# Designing a minibinder for glycine cleavage system H protein

The target was glycine cleavage system H protein from Pezizomycotina.

Target sequence: MSAAAIRVFTSLRRQAKKYTEEHEWIEVAGDGKTATIGITEYAANALGDVVFVELPAADTDVAAGETIGAVESVKSASDILCPVTGKIVEANTKLEESPKVINESPEEKGWFAKIELADPTELEGLMEKEVYLAKVEEADVES

Starting binder sequence: PPLSEEEIAEYIRQKMKRLMERRRRLGLSPFPSPFTEEELENMEEWLKRQGLEEYDFIVDRMRRRREERRRR

A model of the two together, with the target as the first chain:
């Protein structure tokens, strides 16, 4: 089995996360048609103790860059912007019961929403993890 | 001793949970609609009763963000 064949197989399962400058992550599912959205560990740490999460409604059509929800903490609040255009298919309603999951597991159990992609090519404009982390590190040094 | 930030956050989480339960009993959506002014005032009164009125800025922030979204 060639290295190219292995990479195609891996891409059809779960793809590596992509990131926005607004500290959202998106991870495309193995079907290539749906993706999961959340906030990064950096954003969760900057927010501090989360007290409330505003989630999107299922079956909502959204455009890339549109606000789909918000995170409120004791210290601050942040809007969650959708990285891509599509239809919201599920929101993580466990966050209504336990908002601190955002702090405990922001990039796994603390996911916000699942979306059906309208235009997968929009993912090409998003950052890989290493690029995102470099930008975050650069911002911390300047502050 | 004064409450830690984590203890205050847990207090507020429990209040938010009760507010969402009330919305469900009244047949209202648990989200994504913004909190009503009545709900925000209830939060402010609750904070005062708990001796936590120094955290009223959280309610004011929710108000401001609601108003910002309406300017489209």
């Amino acid at each position: 089995m060639s290295a190219a064949a292995i990479r195609v197989f891996t891409s059809l399962r779960r793809q590596a996360k992509k990131y926005t400058e607004e500290h959202e992550w998106i991870e495309v599912a193995g079907d290539g048609k749906t993706a999961t959205i959340g906030i990064t560990e950096y954003a969760a740490n900057a927010l501090g103790d989360v007290v409330f999460v505003e989630l999107p409604a299922a079956d909502t059509d959204v455009a890339a860059g549109e606000t789909i929800g918000a995170v409120e903490s004791v210290k601050s609040a942040s809007d969650i912007l959708c990285p891509v255009t599509g239809k919201i298919v599920e929101a993580n309603t466990k966050l209504e019961e336990s908002p601190k999951v955002i702090n405990e597991s922001p990039e796994e159990k603390g996911w916000f929403a699942k979306i059906e992609l309208a235009d997968p090519t929009e993912l090409e404009g998003l950052m890989e993890k290493e690029v995102y982390l470099a930008k975050v590190e650069e911002a911390d040094v300047e502050s | 001793p004064p409450l830690s930030e984590e203890e205050i956050a847990e207090y507020i989480r429990q209040k938010m949970k009760r507010l969402m339960e009330r919305r469900r009993r009244l047949g209202l959506s648990p989200f994504p609609s913004p909190f009503t002014e009545e709900e925000l005032e209830n939060m402010e009164e609750w904070l005062k009763r708990q001796g936590l009125e120094e955290y009223d800025f959280i309610v004011d922030r929710m108000r401001r963000r609601r108003e910002e979204r309406r300017r489209r």

All structures and changes in binding described here were predicted by computer, and none was measured in an experiment.

## The binder's helices and the loop between them

Round 1 made the replacements F31P and R61K in the binder, and predicted binding was reduced. Phe31, in a loop, had rested against the target's Leu55, Pro56, Thr93 and Glu96. Arg61, in helix 3, had formed a salt bridge with the target's Glu72 and hydrogen-bonded to the backbone of Ser73 and Ser76. Lysine keeps the charge but lacks arginine's broad hydrogen-bonding tip, which may have mattered. The variant could not be placed reliably on the target, so its new contacts were unknown, and the starting design remained the current lead.

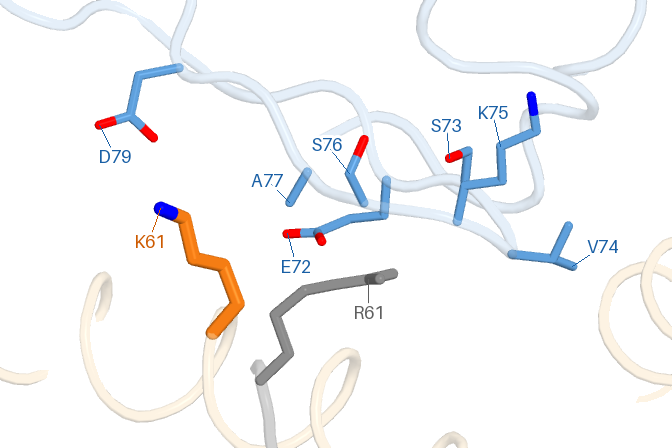
R61K near the target's Glu72, Ser73 and Ser76, with the old side chain in gray, the new one in orange and target residues in blue. Throughout, dashed lines are the polar contacts of just the one model drawn; a bond that most other predictions lack is treated as absent in the text.

Round 2 paired I12F with R69W and was predicted to destabilize the complex. Ile12, in helix 1, had touched the target's Val51, while Arg69, in helix 3, had formed salt bridges with its Glu54 and Asp79. No dependable binding position emerged. Tryptophan cannot supply a positive charge to those acids, though the larger ring at position 12 may also have fitted poorly.

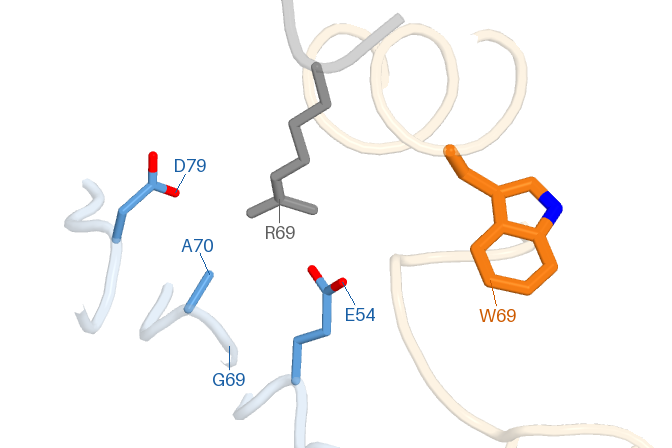
R69W overlaid on the earlier pose, beside the target's Glu54 and Asp79.

With I12V and R61T in round 3, predicted binding fell sharply. Valine shortens the side chain that met the target's Val51, and threonine is neutral and probably too short to span Glu72 and the nearby backbone as Arg61 had. Both explanations are inferences, since the variant's placement was uncertain.

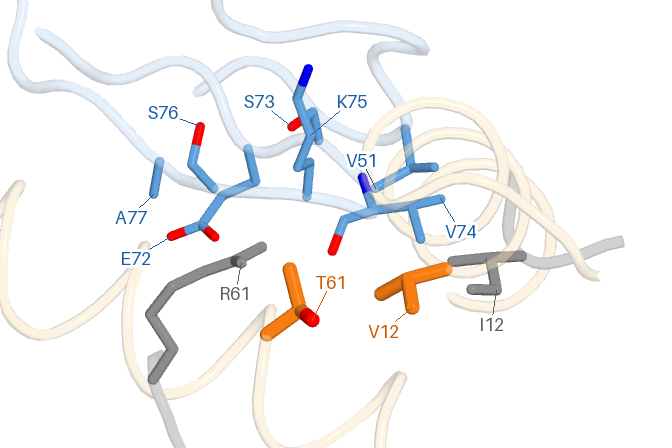
R61T and I12V overlaid on the earlier pose, with the target's Val51, Glu72 and Ser76.

Round 4 combined R13Q and R61K, and predicted binding was greatly reduced. Arg13, in helix 1, had hydrogen-bonded to the backbone of the target's Val50 while lying against Val51, Pro99 and Lys100. Glutamine can donate hydrogen bonds too, but has less reach. With Arg61 also replaced, the backbone contacts of both helices may have suffered, although the model offered no trustworthy arrangement to check.

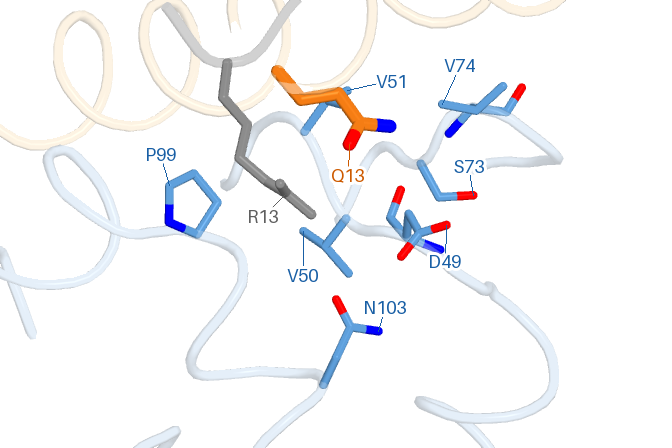
R13Q overlaid on the earlier pose, near the target's Val50, Val51 and Pro99.

A9S and R65L, in round 5, were predicted to destabilize the complex severely. Ala9, in helix 1, had sat against the target's Asp49. Arg65, in helix 3, had bridged to the target's Glu72 and Asp79, touched Ala77 and Ser78, and hydrogen-bonded to the Ser78 backbone. Leucine can make neither salt bridges nor side-chain hydrogen bonds, which makes it a likelier culprit than the small change to serine. The variant's own contacts could not be resolved.

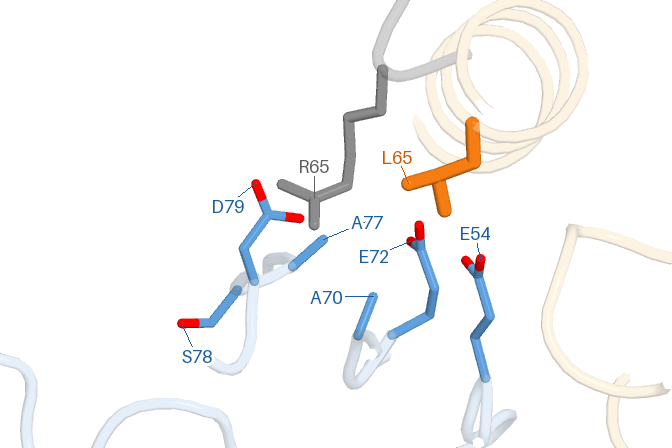
R65L overlaid on the earlier pose, among the target's Glu72, Ser78 and Asp79.

Round 6 tried A9Y with F31P, and predicted binding dropped steeply. Tyrosine needs much more room than the alanine that had fitted beside the target's Asp49, and proline restricts the shapes a loop can take. Crowding or an altered loop could explain the result, but the position of this binder was too doubtful to tell.

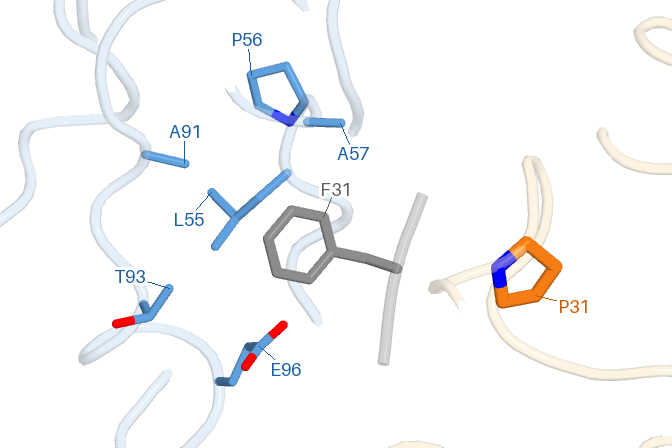
F31P overlaid on the earlier pose, facing the target's Leu55, Pro56 and Glu96.

Round 7 introduced K15R and F31K, which reduced predicted binding and left the binder without a well-defined position. Lys15, in helix 1, had made no consistent contact with the target, and arginine preserved its charge. Lys31 may have been an awkward neighbor for the target's nonpolar Leu55 and Pro56, but the contacts did not establish a cause.

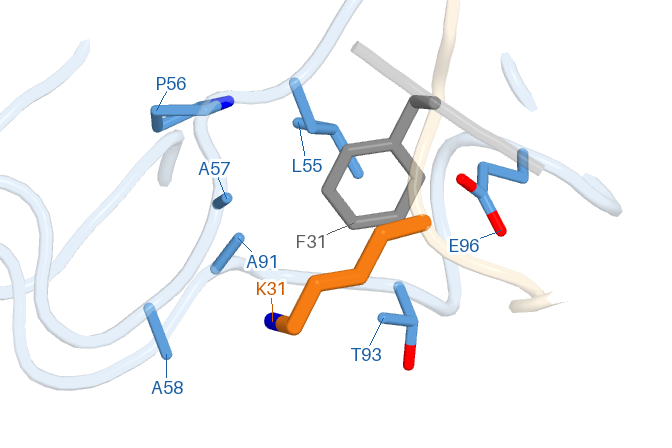
F31K with the target's Leu55, Pro56, Thr93 and Glu96.

After F31M and R69K in round 8, predicted binding was essentially unchanged. Met31 left the target's Leu55, Pro56 and Thr93, stayed with Glu96 and picked up Phe52. Lys69 kept the salt bridge to the target's Glu54 but lost the one to Asp79, and the binder's Met20 gained contact with Glu96. Gains and losses may have balanced, and the aromatic ring at position 31 appeared dispensable. Neither replacement was carried forward.

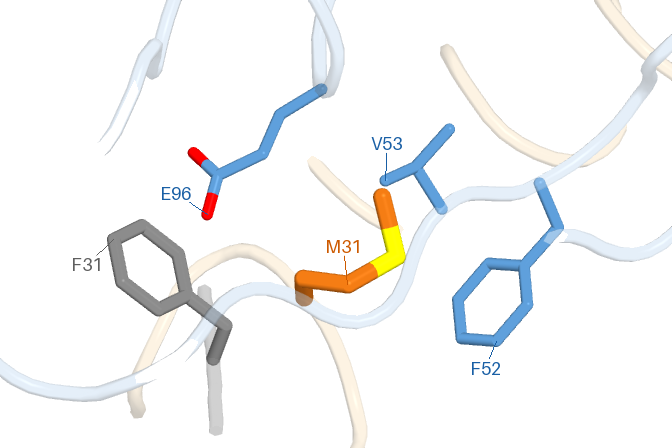
F31M near the target's Phe52, Val53 and Glu96, with the old binder overlaid on the new pose.

## Helix 1 and helix 3

Round 9 brought R13K and K17E into helix 1, with a large loss of predicted binding. Lysine may have been unable to reproduce Arg13's fit among the target's Val50, Val51 and Pro99. Lys17 had only grazed the target's Glu97, but glutamate would put a negative charge near that acid and invite repulsion. No reliable structure was available to test either idea.

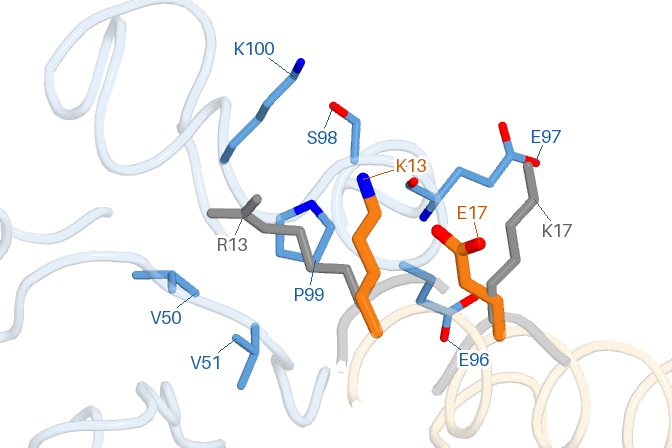
R13K and K17E near the target's Val50, Val51, Glu97 and Pro99.

The replacements in round 10, K17P and M62Y, were predicted to be strongly destabilizing. Proline lacks the backbone hydrogen that helps hold a helix together, so it may have distorted helix 1 close to Arg13 and Met16. In helix 3, a rigid ring replaced the flexible Met62 that had touched the target's Glu72. Where this variant would sit remained unclear.

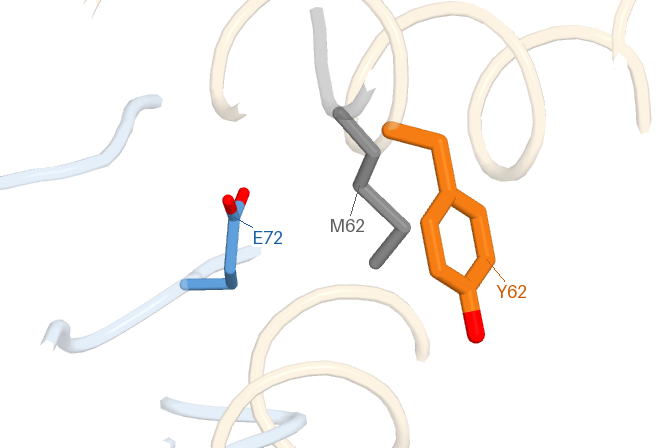
M62Y overlaid on the earlier pose, beside the target's Glu72.

In round 11, E5R and R65L greatly reduced predicted binding. Glu5, in helix 1, had touched the target's Val74 and lain near the like-charged Asp49, so arginine might have relieved some repulsion. Any such benefit did not offset the pair's overall cost, which plausibly came from removing Arg65's salt bridges. The new interface could not be modelled with confidence.

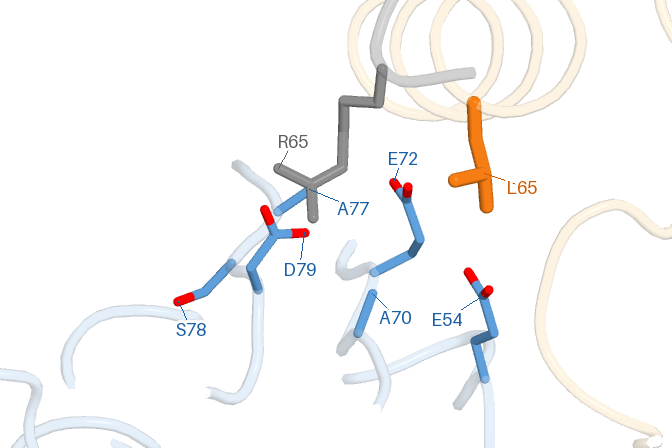
R65L overlaid on the earlier pose, with the target's Glu72, Ala77 and Asp79.

Round 12 tested I12V with R61I, and predicted binding was again far weaker, with no settled placement. Isoleucine offers neither a charge to the target's Glu72 nor a hydrogen bond to its backbone. The result echoed round 3, but both variants also carried Val12, so Arg61's loss could not take all the blame.

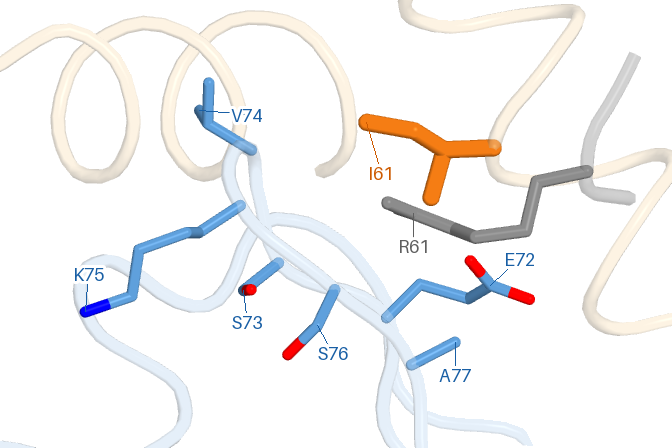
R61I overlaid on the earlier pose, near the target's Glu72, Ser73 and Ser76.

A9M and R69M followed in round 13 and were predicted to destabilize the complex markedly. Met9 added bulk beside the target's Asp49, and Met69 kept a long side chain but removed the charge facing Glu54 and Asp79. The binder's location was uncertain, but the comparison with lysine in round 8 suggested that charge was useful at position 69.

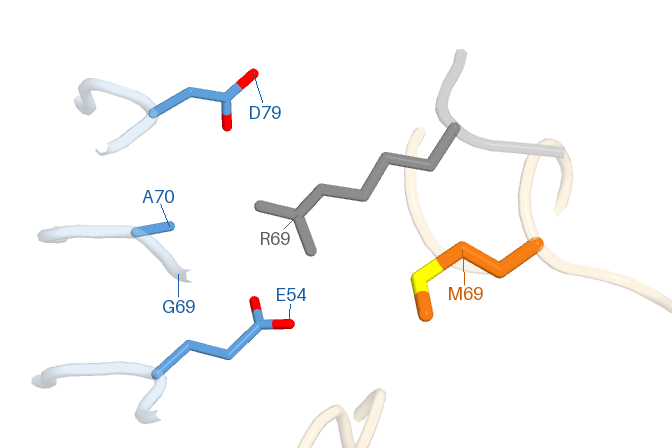
R69M overlaid on the earlier pose, beside the target's Glu54 and Asp79.

Round 14 made R13Y and R24E, and predicted binding was much reduced. Tyrosine probably could not follow Arg13's path to the backbone of the target's Val50. Farther along helix 1, Arg24 had formed a salt bridge with the target's Glu97, an attraction that glutamate would turn into repulsion. Again, no convincing arrangement was found.

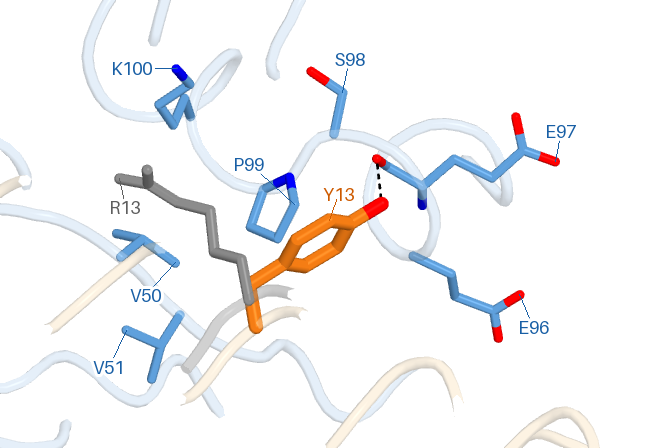
R13Y with the target's Val50, Val51, Pro99 and Lys100.

With M16F and M62Y in round 15, predicted binding was reduced. Met16, in helix 1, had lain against the target's Phe52, and Met62 against its Glu72. Methionine bends to fit a surface, whereas aromatic rings need a space of the right shape. Poor fit was plausible, though the new contacts were too uncertain to confirm it. The starting design was still the current lead.

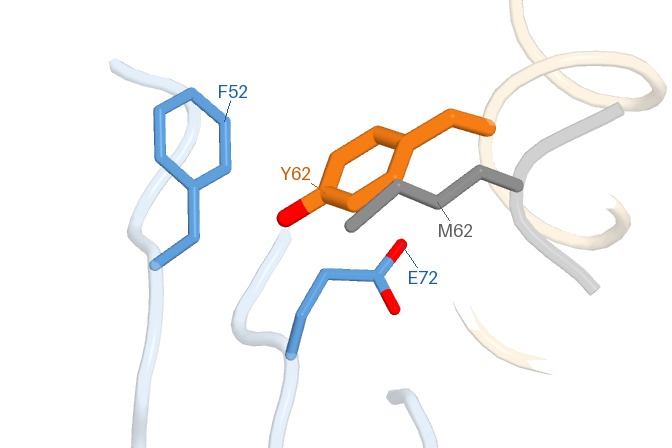
M62Y near the target's Phe52 and Glu72.

## The binder's loop, helix 2 and helix 3

Round 16 combined F31S and E41R, and predicted binding was improved. Ser31 only brushed the target's Phe52 to Leu55 stretch and Glu96, while position 41, in helix 2, had no regular target contact before or after. The binder's Met20 gained contact with the target's Glu96, and Arg24 lost its salt bridge to Glu97. These contacts did not readily explain the gain. Serine may have let the loop settle differently, or the added positive charge may have suited this acidic target. Both replacements entered the current lead.

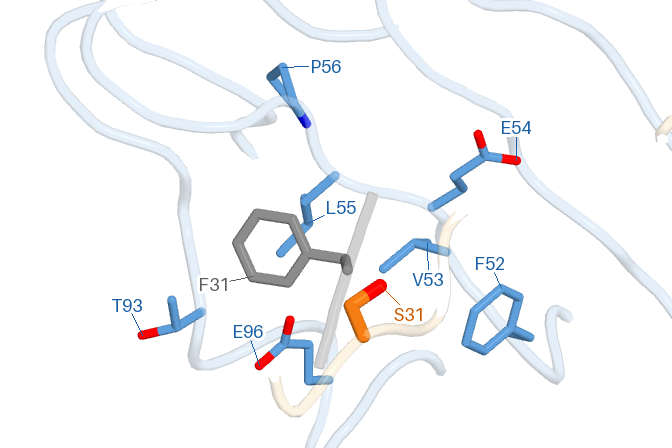
F31S near the target's Phe52, Glu54, Leu55 and Glu96.

Round 17 added P34Q and F57Y, which were predicted to stabilize the complex substantially. Phe57, in helix 3, had just skimmed the target's Val74, whereas Tyr57 hydrogen-bonded to that residue's backbone. A hydroxyl is a small addition that can give an existing ring a polar partner. Loop position 34 made no lasting target contact in either form, but losing proline may have freed the loop, so tyrosine could not take sole credit.

Elsewhere, the binder's Lys17 and Arg24 gained salt bridges to the target's Glu97. The binder's Glu21 also came close to that like-charged residue, and its Phe35 lost contact with the target's Phe52. This variant became the current lead.

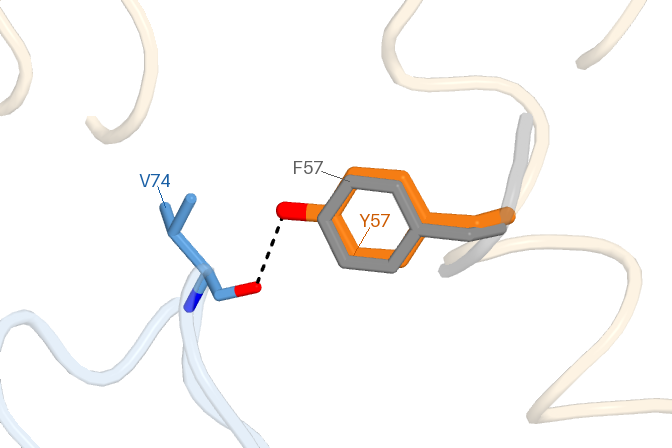
F57Y beside the target's Val74.

In round 18, L40I and R65L reduced predicted binding. Position 40, in helix 2, had no consistent target contact either way. Leu65 found the target's Phe52 but gave up Arg65's salt bridges to Glu72 and Asp79. The binder's Arg61 also lost its hydrogen bonds to the backbone of the target's Ser73 and Ser76. New hydrogen bonds from the binder's Ser31 and Ser33 to the target's Glu54, and closer contact between Tyr57 and Val74, apparently did not compensate. The replacements were dropped.

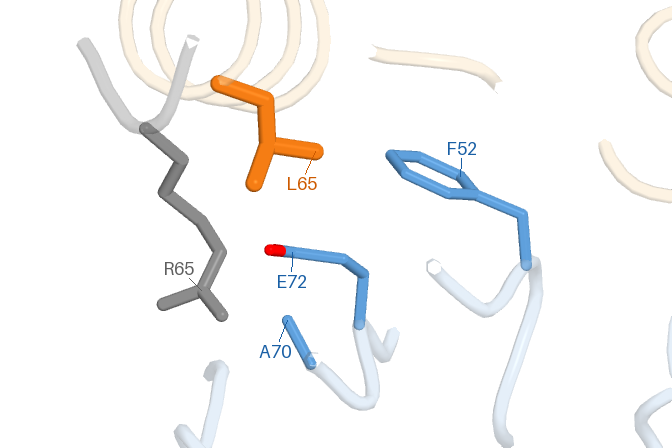
R65L near the target's Phe52, Ala70 and Glu72, with the old binder overlaid on the new pose.

## The complete interface

The best design came from round 17 and carried F31S, P34Q, E41R and F57Y. Its predicted binding was greatly improved over the start, and its interface was modelled with confidence.

Final binder sequence: PPLSEEEIAEYIRQKMKRLMERRRRLGLSPSPSQFTEEELRNMEEWLKRQGLEEYDYIVDRMRRRREERRRR

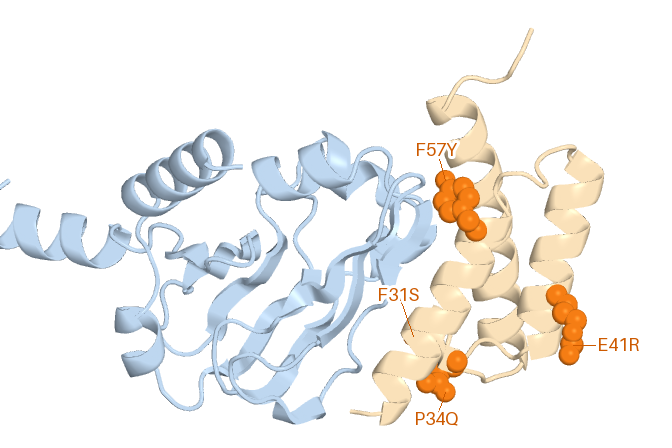
The final complex, with the target in pale blue, the binder in pale orange and side chains that differ from the start as orange spheres.

Because replacements always came in pairs, the preferences at single positions remain inferences. The predictions favor positive charges along helix 3, facing the target's acidic strands: Arg61 for Glu72, Arg65 for Glu72 and Asp79, and Arg69 for Glu54 and Asp79. Lysine appeared tolerable at position 69, but every variant that replaced Arg61 or Arg65 had weaker predicted binding. They also favor side chains that reach the target's backbone, with Arg13 meeting Val50, Tyr57 meeting Val74, and Arg61 meeting Ser73 and Ser76.

The favored nonpolar contacts were modest in size: Ala9 against the target's Asp49, Ile12 against Val51, and Met16 and Met62 against Phe52. Lys17 and Arg24 complemented the target's acidic Glu96 and Glu97 patch. The binder's loop accommodated a small Ser31, with Pro32 lying along the target's Phe52 to Glu54 and Ser33 hydrogen-bonding to Glu54.

The predictions argue against removing the interface arginines' charges, placing acids at binder positions 17 or 24, putting proline at 17 or 31, and adding bulk at 9, 12, 16 or 62. Above all, they favor a binder that meets this target's acids with positive charge and its exposed backbone with well-placed hydrogen-bond donors.